Engineer: Which surface does the binder cover on this target, a phage-related protein from Hyphomicrobiales?

Analyst: A patch of strands and adjoining loops, where hydrophobic side chains lie among charged ones. Everything here is computational: structures and outcomes alike come from prediction, not measurement.

Engineer: The target sequence is: MAATAGELRHKIDLQVRSLVDDGYGNEIAGPFETQATVRAKFHFLRGGEEVFAGRLAGKQPAIITVRQNAATRALTPSWRIVTSDGAEWNIRSIADPDGRRAWLEILAEKGVAT

The starting binder, a 72-residue helical miniprotein and our initial baseline, is: SDEFLQSATPQEREDLDQILRHAEQFLREAREKGGPAAIRQAEEDLAFVKRFMAGLLRQIKERYEREKAAAQ

Structure prediction before any mutation:
């Protein structure tokens, strides 16, 4: 079981960029807009800075668990997650942990102040 | 067959590889310089990462099979 209801302690905004016209008939990325607000469980991954070789260097990774519903099933890595403290989390990968369409586990990262 | 692995996106492949290495290195450091609580946390992180990886691989395989069937 990926989570229990009591473990969904964090309130998060699920955001996707709007599309806007650049004035030349091209659609370009606009601002992020909240599509839904849901409860989530966070599992923060720990480690020293030198373990963050490559793309994860200087970032705080976490696996974020949400229940599946129409809003969360629409998530892709182009979306982002914003926590109540205003932190912005970039989505890396999204998986159904047991194939039962009840939960999603989201690998995400945020920047770490140096 | 493992042909479905070729359908993983480059980002999926890279993230699986990097996050696993991260968790394994954290465990190695906890065993070398940490105490029992640090080792326990590192073991929990590794177990979480492995379960996430298994879920992602299952999802990639299911996506591959659906796309293969729809193309026939």

Take R to Q at binder position 58. The arginine hydrogen-bonds to the backbone of target D96 and P97 and rests against D98. Is the variant predicted to bind more strongly?

Analyst: No, it appears to bind more weakly. Q58 makes no lasting contact, and the binder sits differently. The long, positive arginine probably anchors it to that acidic loop.

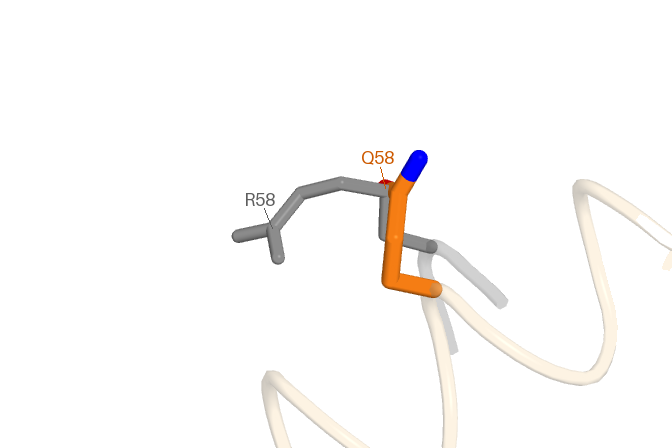
R to Q at 58, with the old binder overlaid on the new pose and no target residue near enough to draw; close-ups show old side chains gray, new ones orange and target residues blue. Dashes in these pictures mark polar contacts in a single prediction; the discussion ignores those that don't recur across predictions.

Engineer: Q to N at position 11? The glutamine touches target R92 and hydrogen-bonds to its backbone. Tighter or looser?

Analyst: Tighter, in the prediction, so this becomes the baseline. N11 keeps both contacts. Binder E14 gains a salt bridge to R92, although binder H22 loses a backbone hydrogen bond. The shorter amide may let the helix settle better around R92.

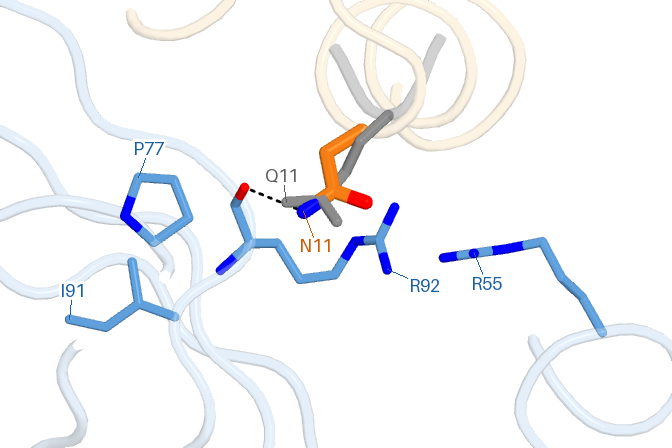
Q to N at 11, with target R55, I91 and R92.

Engineer: E14 forms salt bridges with target R55 and R92. Does E to F at position 14 improve binding?

Analyst: No, predicted binding declines. F14 lies against R55, but both bridges are gone, and a neutral ring seems a poor replacement for them.

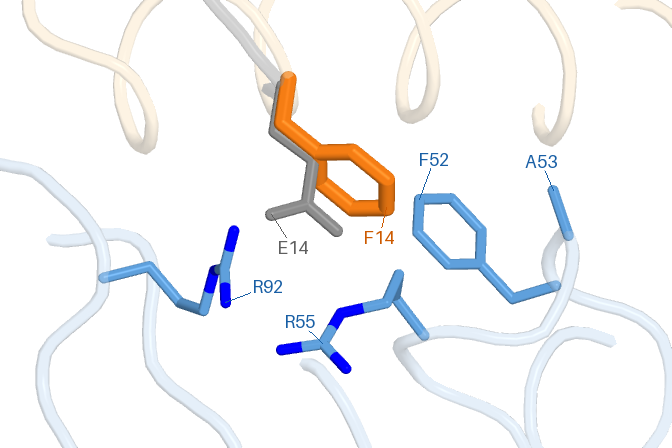
E to F at 14, with target R55 and R92.

Engineer: F26 rests against target R46 and G47. After F to I at position 26, how well does it bind?

Analyst: Far less well, by prediction. I26 finds no stable contact, the binder shifts, and binder D15 loses its hydrogen bond to target S93. Isoleucine probably lacks the reach and flat face needed to cover the arginine.

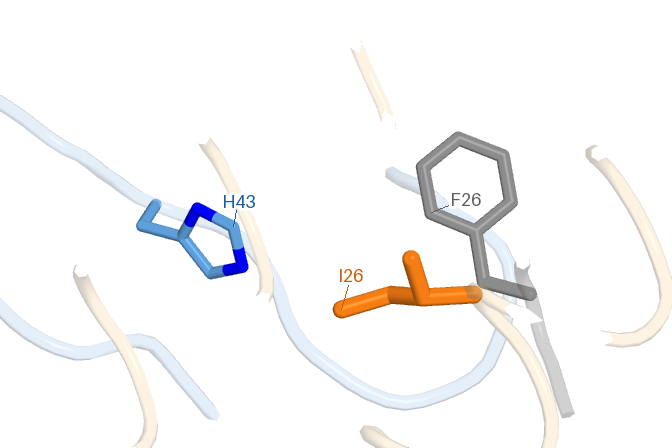
F to I at 26, with the old binder overlaid on the new pose, near target H43.

Engineer: V49 touches target L45. Does V to I at position 49 gain or lose affinity?

Analyst: It loses predicted affinity. I49 touches the same leucine, so the contacts don't explain why.

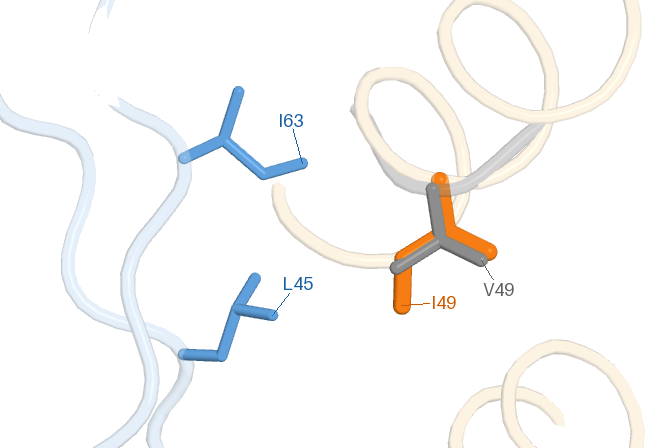
V to I at 49, with target L45 and I63.

Engineer: Consider E to Y at position 44 with F to Y at position 48. Both old residues touch target H43, and F48 also meets target K41. Is binding stronger?

Analyst: No, it is predicted to be weaker. The tyrosines keep those contacts and Y48 adds target I63, but binder D45 and V49 leave target L45. The added bulk may displace the helix, though neither change can be blamed alone.

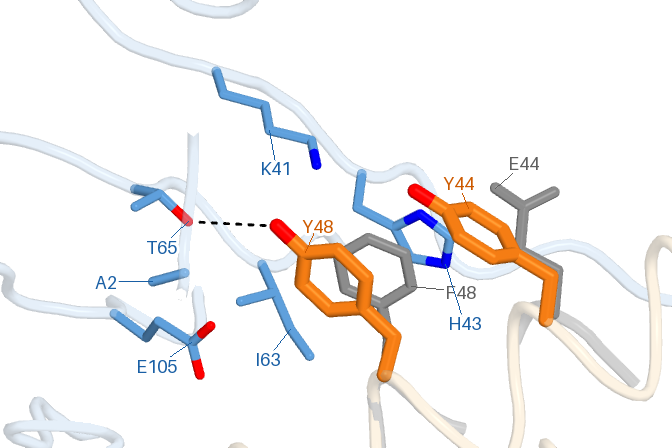
E to Y at 44 and F to Y at 48, with target K41, H43 and I63.

Engineer: What about E to K at position 14, replacing the acid that bridges target R55 and R92? Tighter or looser?

Analyst: Looser, as modelled. K14 puts positive charge beside R92, and binder N11 loses its hold on that residue. Together with the phenylalanine result, this suggests the negative charge matters.

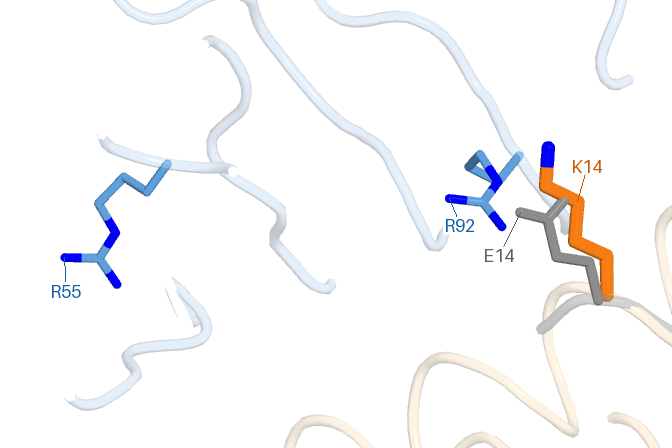
E to K at 14, with target R55 and R92.

Engineer: Binder F52 sits against target I63, S93, A95, E105 and L107. Does F to K at position 52 improve binding?

Analyst: No, predicted binding declines sharply, and the binder cannot be placed reliably. Lysine could in principle pair with E105, but this largely hydrophobic patch probably needs a large nonpolar side chain.

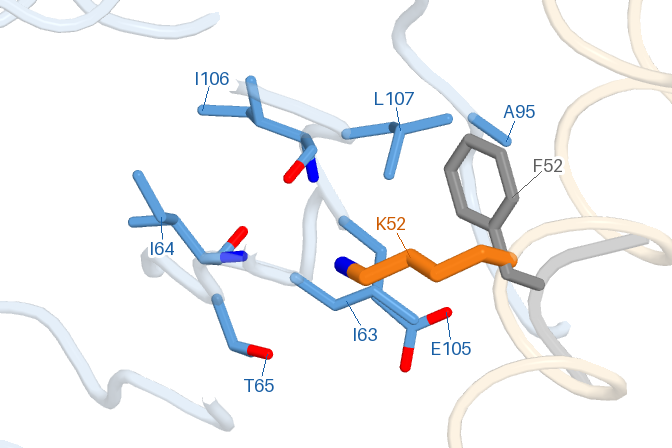
F to K at 52, overlaid on the earlier pose, with target I63, A95, E105 and L107.

Engineer: Q18 touches and hydrogen-bonds to target R55. How does Q to Y at position 18 fare?

Analyst: Less well than the baseline, in the prediction. Y18 instead meets target F52 and P61, while binder N11 loses target R92. The new contacts apparently don't repay those lost.

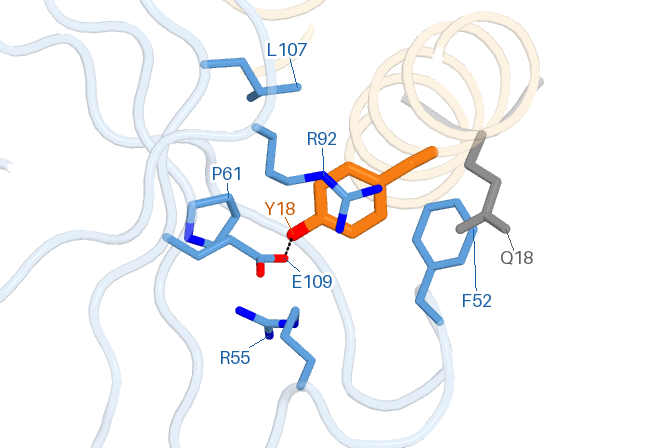
Q to Y at 18, with target F52, R55, P61 and R92.

Engineer: Take E to F at position 29 with G to F at position 55. E29 lies near the like-charged target E50, and G55 grazes target A95, D96 and P97. Gain or loss?

Analyst: A large predicted loss, with no trustworthy placement of the binder. A ring may not fit where glycine faces the loop, but the two effects can't be separated.

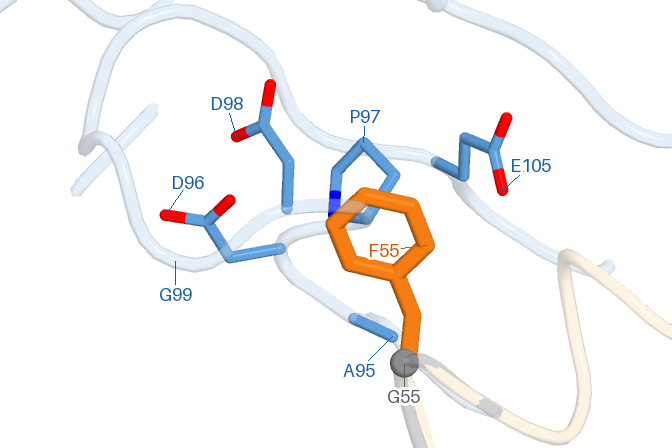
G to F at 55, overlaid on the earlier pose, with target A95, D96 and P97.

Engineer: Is E to Q at position 29 alone, neutralizing the charge near target E50, predicted to bind more strongly?

Analyst: No, it appears to bind far more weakly. The binder shifts, Q29 only brushes target R92 and S93, and binder I19 leaves target L107. Removing an apparent repulsion doesn't help, and the original contacts don't reveal why.

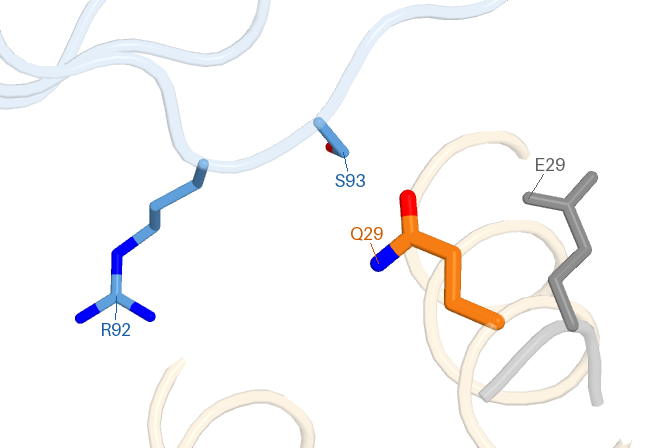
E to Q at 29, with the old binder overlaid on the new pose, near target R92 and S93.

Engineer: F to L at position 48, where the ring touches target K41 and H43? Tighter or looser?

Analyst: Neither; it is expected to bind about as well, and the baseline stays. L48 keeps H43 and trades K41 for target I63, so the ring seems dispensable.

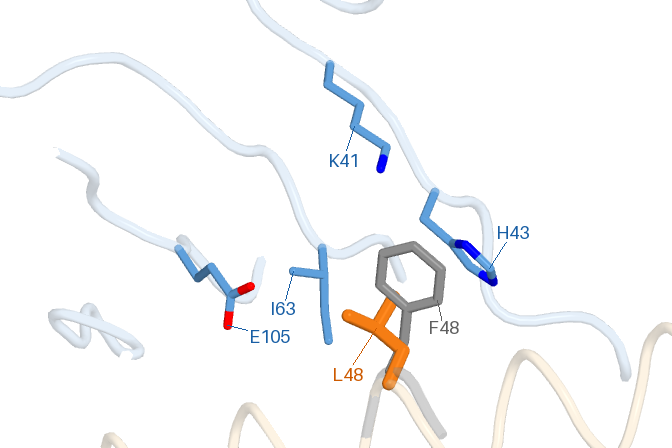
F to L at 48, with target K41, H43 and I63.

Engineer: Binder Q41 touches and hydrogen-bonds to target R46. Does Q to K at position 41 improve binding?

Analyst: Yes, predicted binding improves, and this is the new baseline. The lysine hydrogen-bonds to the backbone of target F44 instead. Its charged amine may suit an exposed backbone carbonyl at the strand's edge.

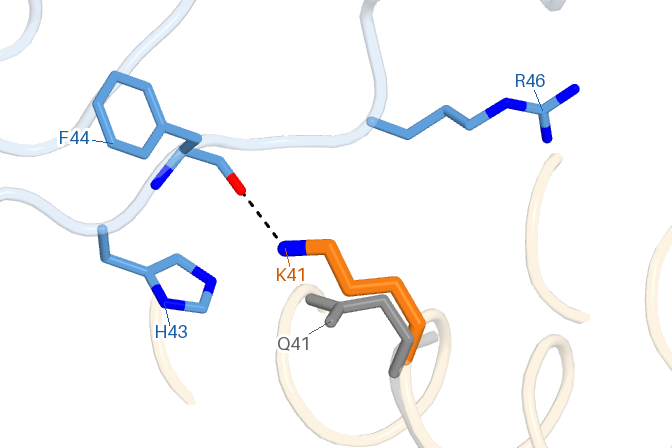
Q to K at 41, with target H43, F44 and R46.

Engineer: Consider N to Y at position 11 with R to D at position 51. N11 holds the backbone of target R92, and R51 forms a salt bridge with target E105. How well does it bind?

Analyst: Far less well, by prediction, and in another orientation. Y11 moves to target H43, F44 and R46, while D51 pairs with target R55. Losing either original anchor could be responsible.

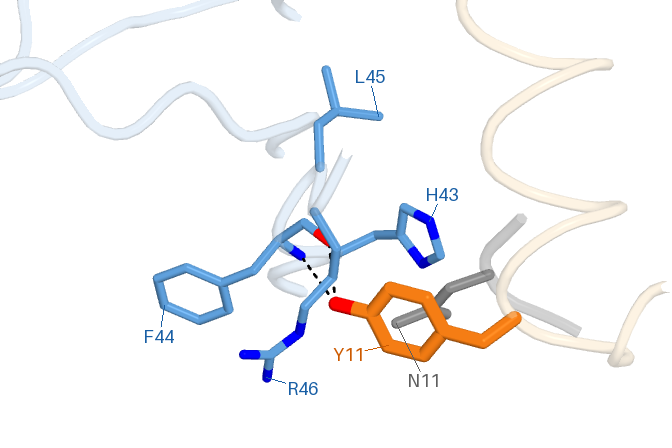
N to Y at 11, with the old binder overlaid on the new pose, near target H43, F44 and R46.

Engineer: Does V to A at position 49, trimming the side chain that touches target L45, gain or lose affinity?

Analyst: Neither is predicted, so valine stays. A49 only skims target I63. Given the isoleucine result, this position seems to tolerate shrinking better than growing.

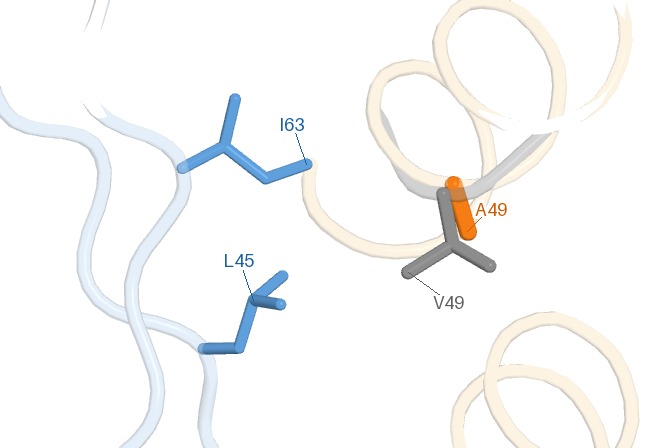
V to A at 49, with target L45 and I63.

Engineer: On the current baseline, F26 still rests against target R46. Does F to I at position 26 strengthen binding here?

Analyst: No, it is again predicted to be far weaker. I26 hardly reaches R46, the binder shifts, and binder K41 loses its bond to target F44. The ring probably helps hold the whole arrangement.

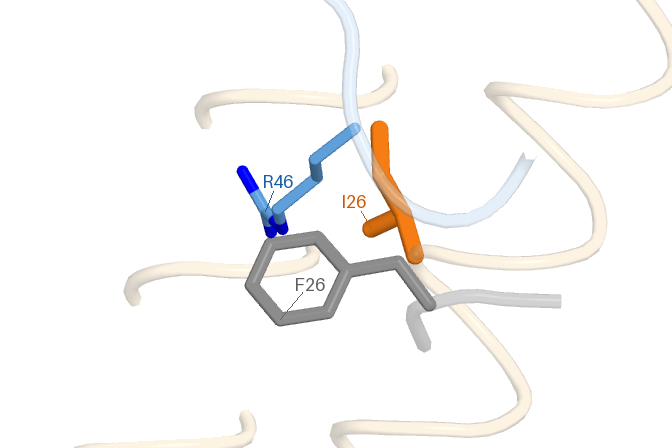
F to I at 26, with the old binder overlaid on the new pose, near target R46.

Engineer: Take A to E at position 38 with F to N at position 48. A38 has no regular target contact, while F48 touches target K41 and H43. Tighter or looser?

Analyst: Tighter, in the prediction, and both changes are kept. E38 makes no lasting contact either, and N48 touches H43. Binder R51 now lies against target E105, though also near the like-charged target K41. A smaller residue at 48 may give R51 room, but neither change is tested alone.

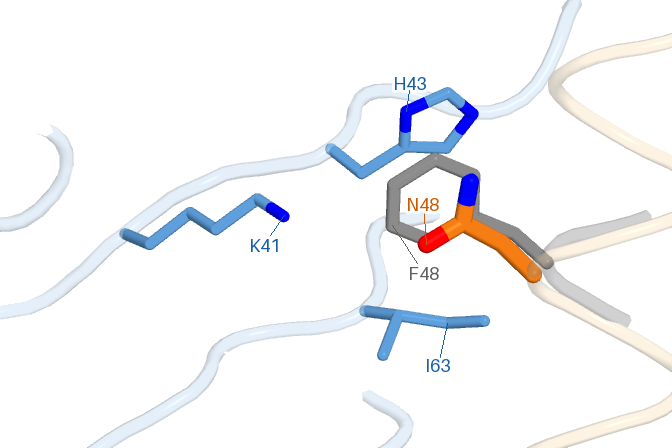
F to N at 48, with target K41, H43 and I63.

Engineer: Which design is best overall?

Analyst: That one, predicted to bind far better than the start. It carries Q to N at 11, A to E at 38, Q to K at 41 and F to N at 48.

Its sequence is: SDEFLQSATPNEREDLDQILRHAEQFLREAREKGGPAEIRKAEEDLANVKRFMAGLLRQIKERYEREKAAAQ

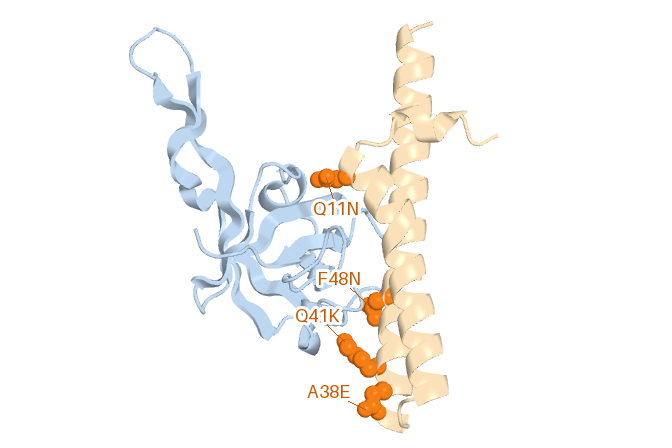
The final complex, with the target pale blue, the binder pale orange and the changed side chains as orange spheres.

Engineer: So what does this target want from a binder?

Analyst: The predictions favor two aromatic anchors: binder F52 on the patch around target A95 and L107, and binder F26 against target R46. Around target R92, they favor a short amide at binder position 11 and an acid at 14, with binder D15 also forming a salt bridge. Long, positive side chains suit binder position 41, for the target F44 backbone, and 58, for the D96 loop. Binder R51 pairs with target E105, though it is never changed alone. Position 48 needs no ring, and 49 suits valine or alanine.

The predictions argue against charge at binder position 52, isoleucine at 26 or 49, tyrosine at 18, paired tyrosines at 44 and 48, and giving up the acid at 14. They also favor keeping binder E29, however unfavorable its charge looks.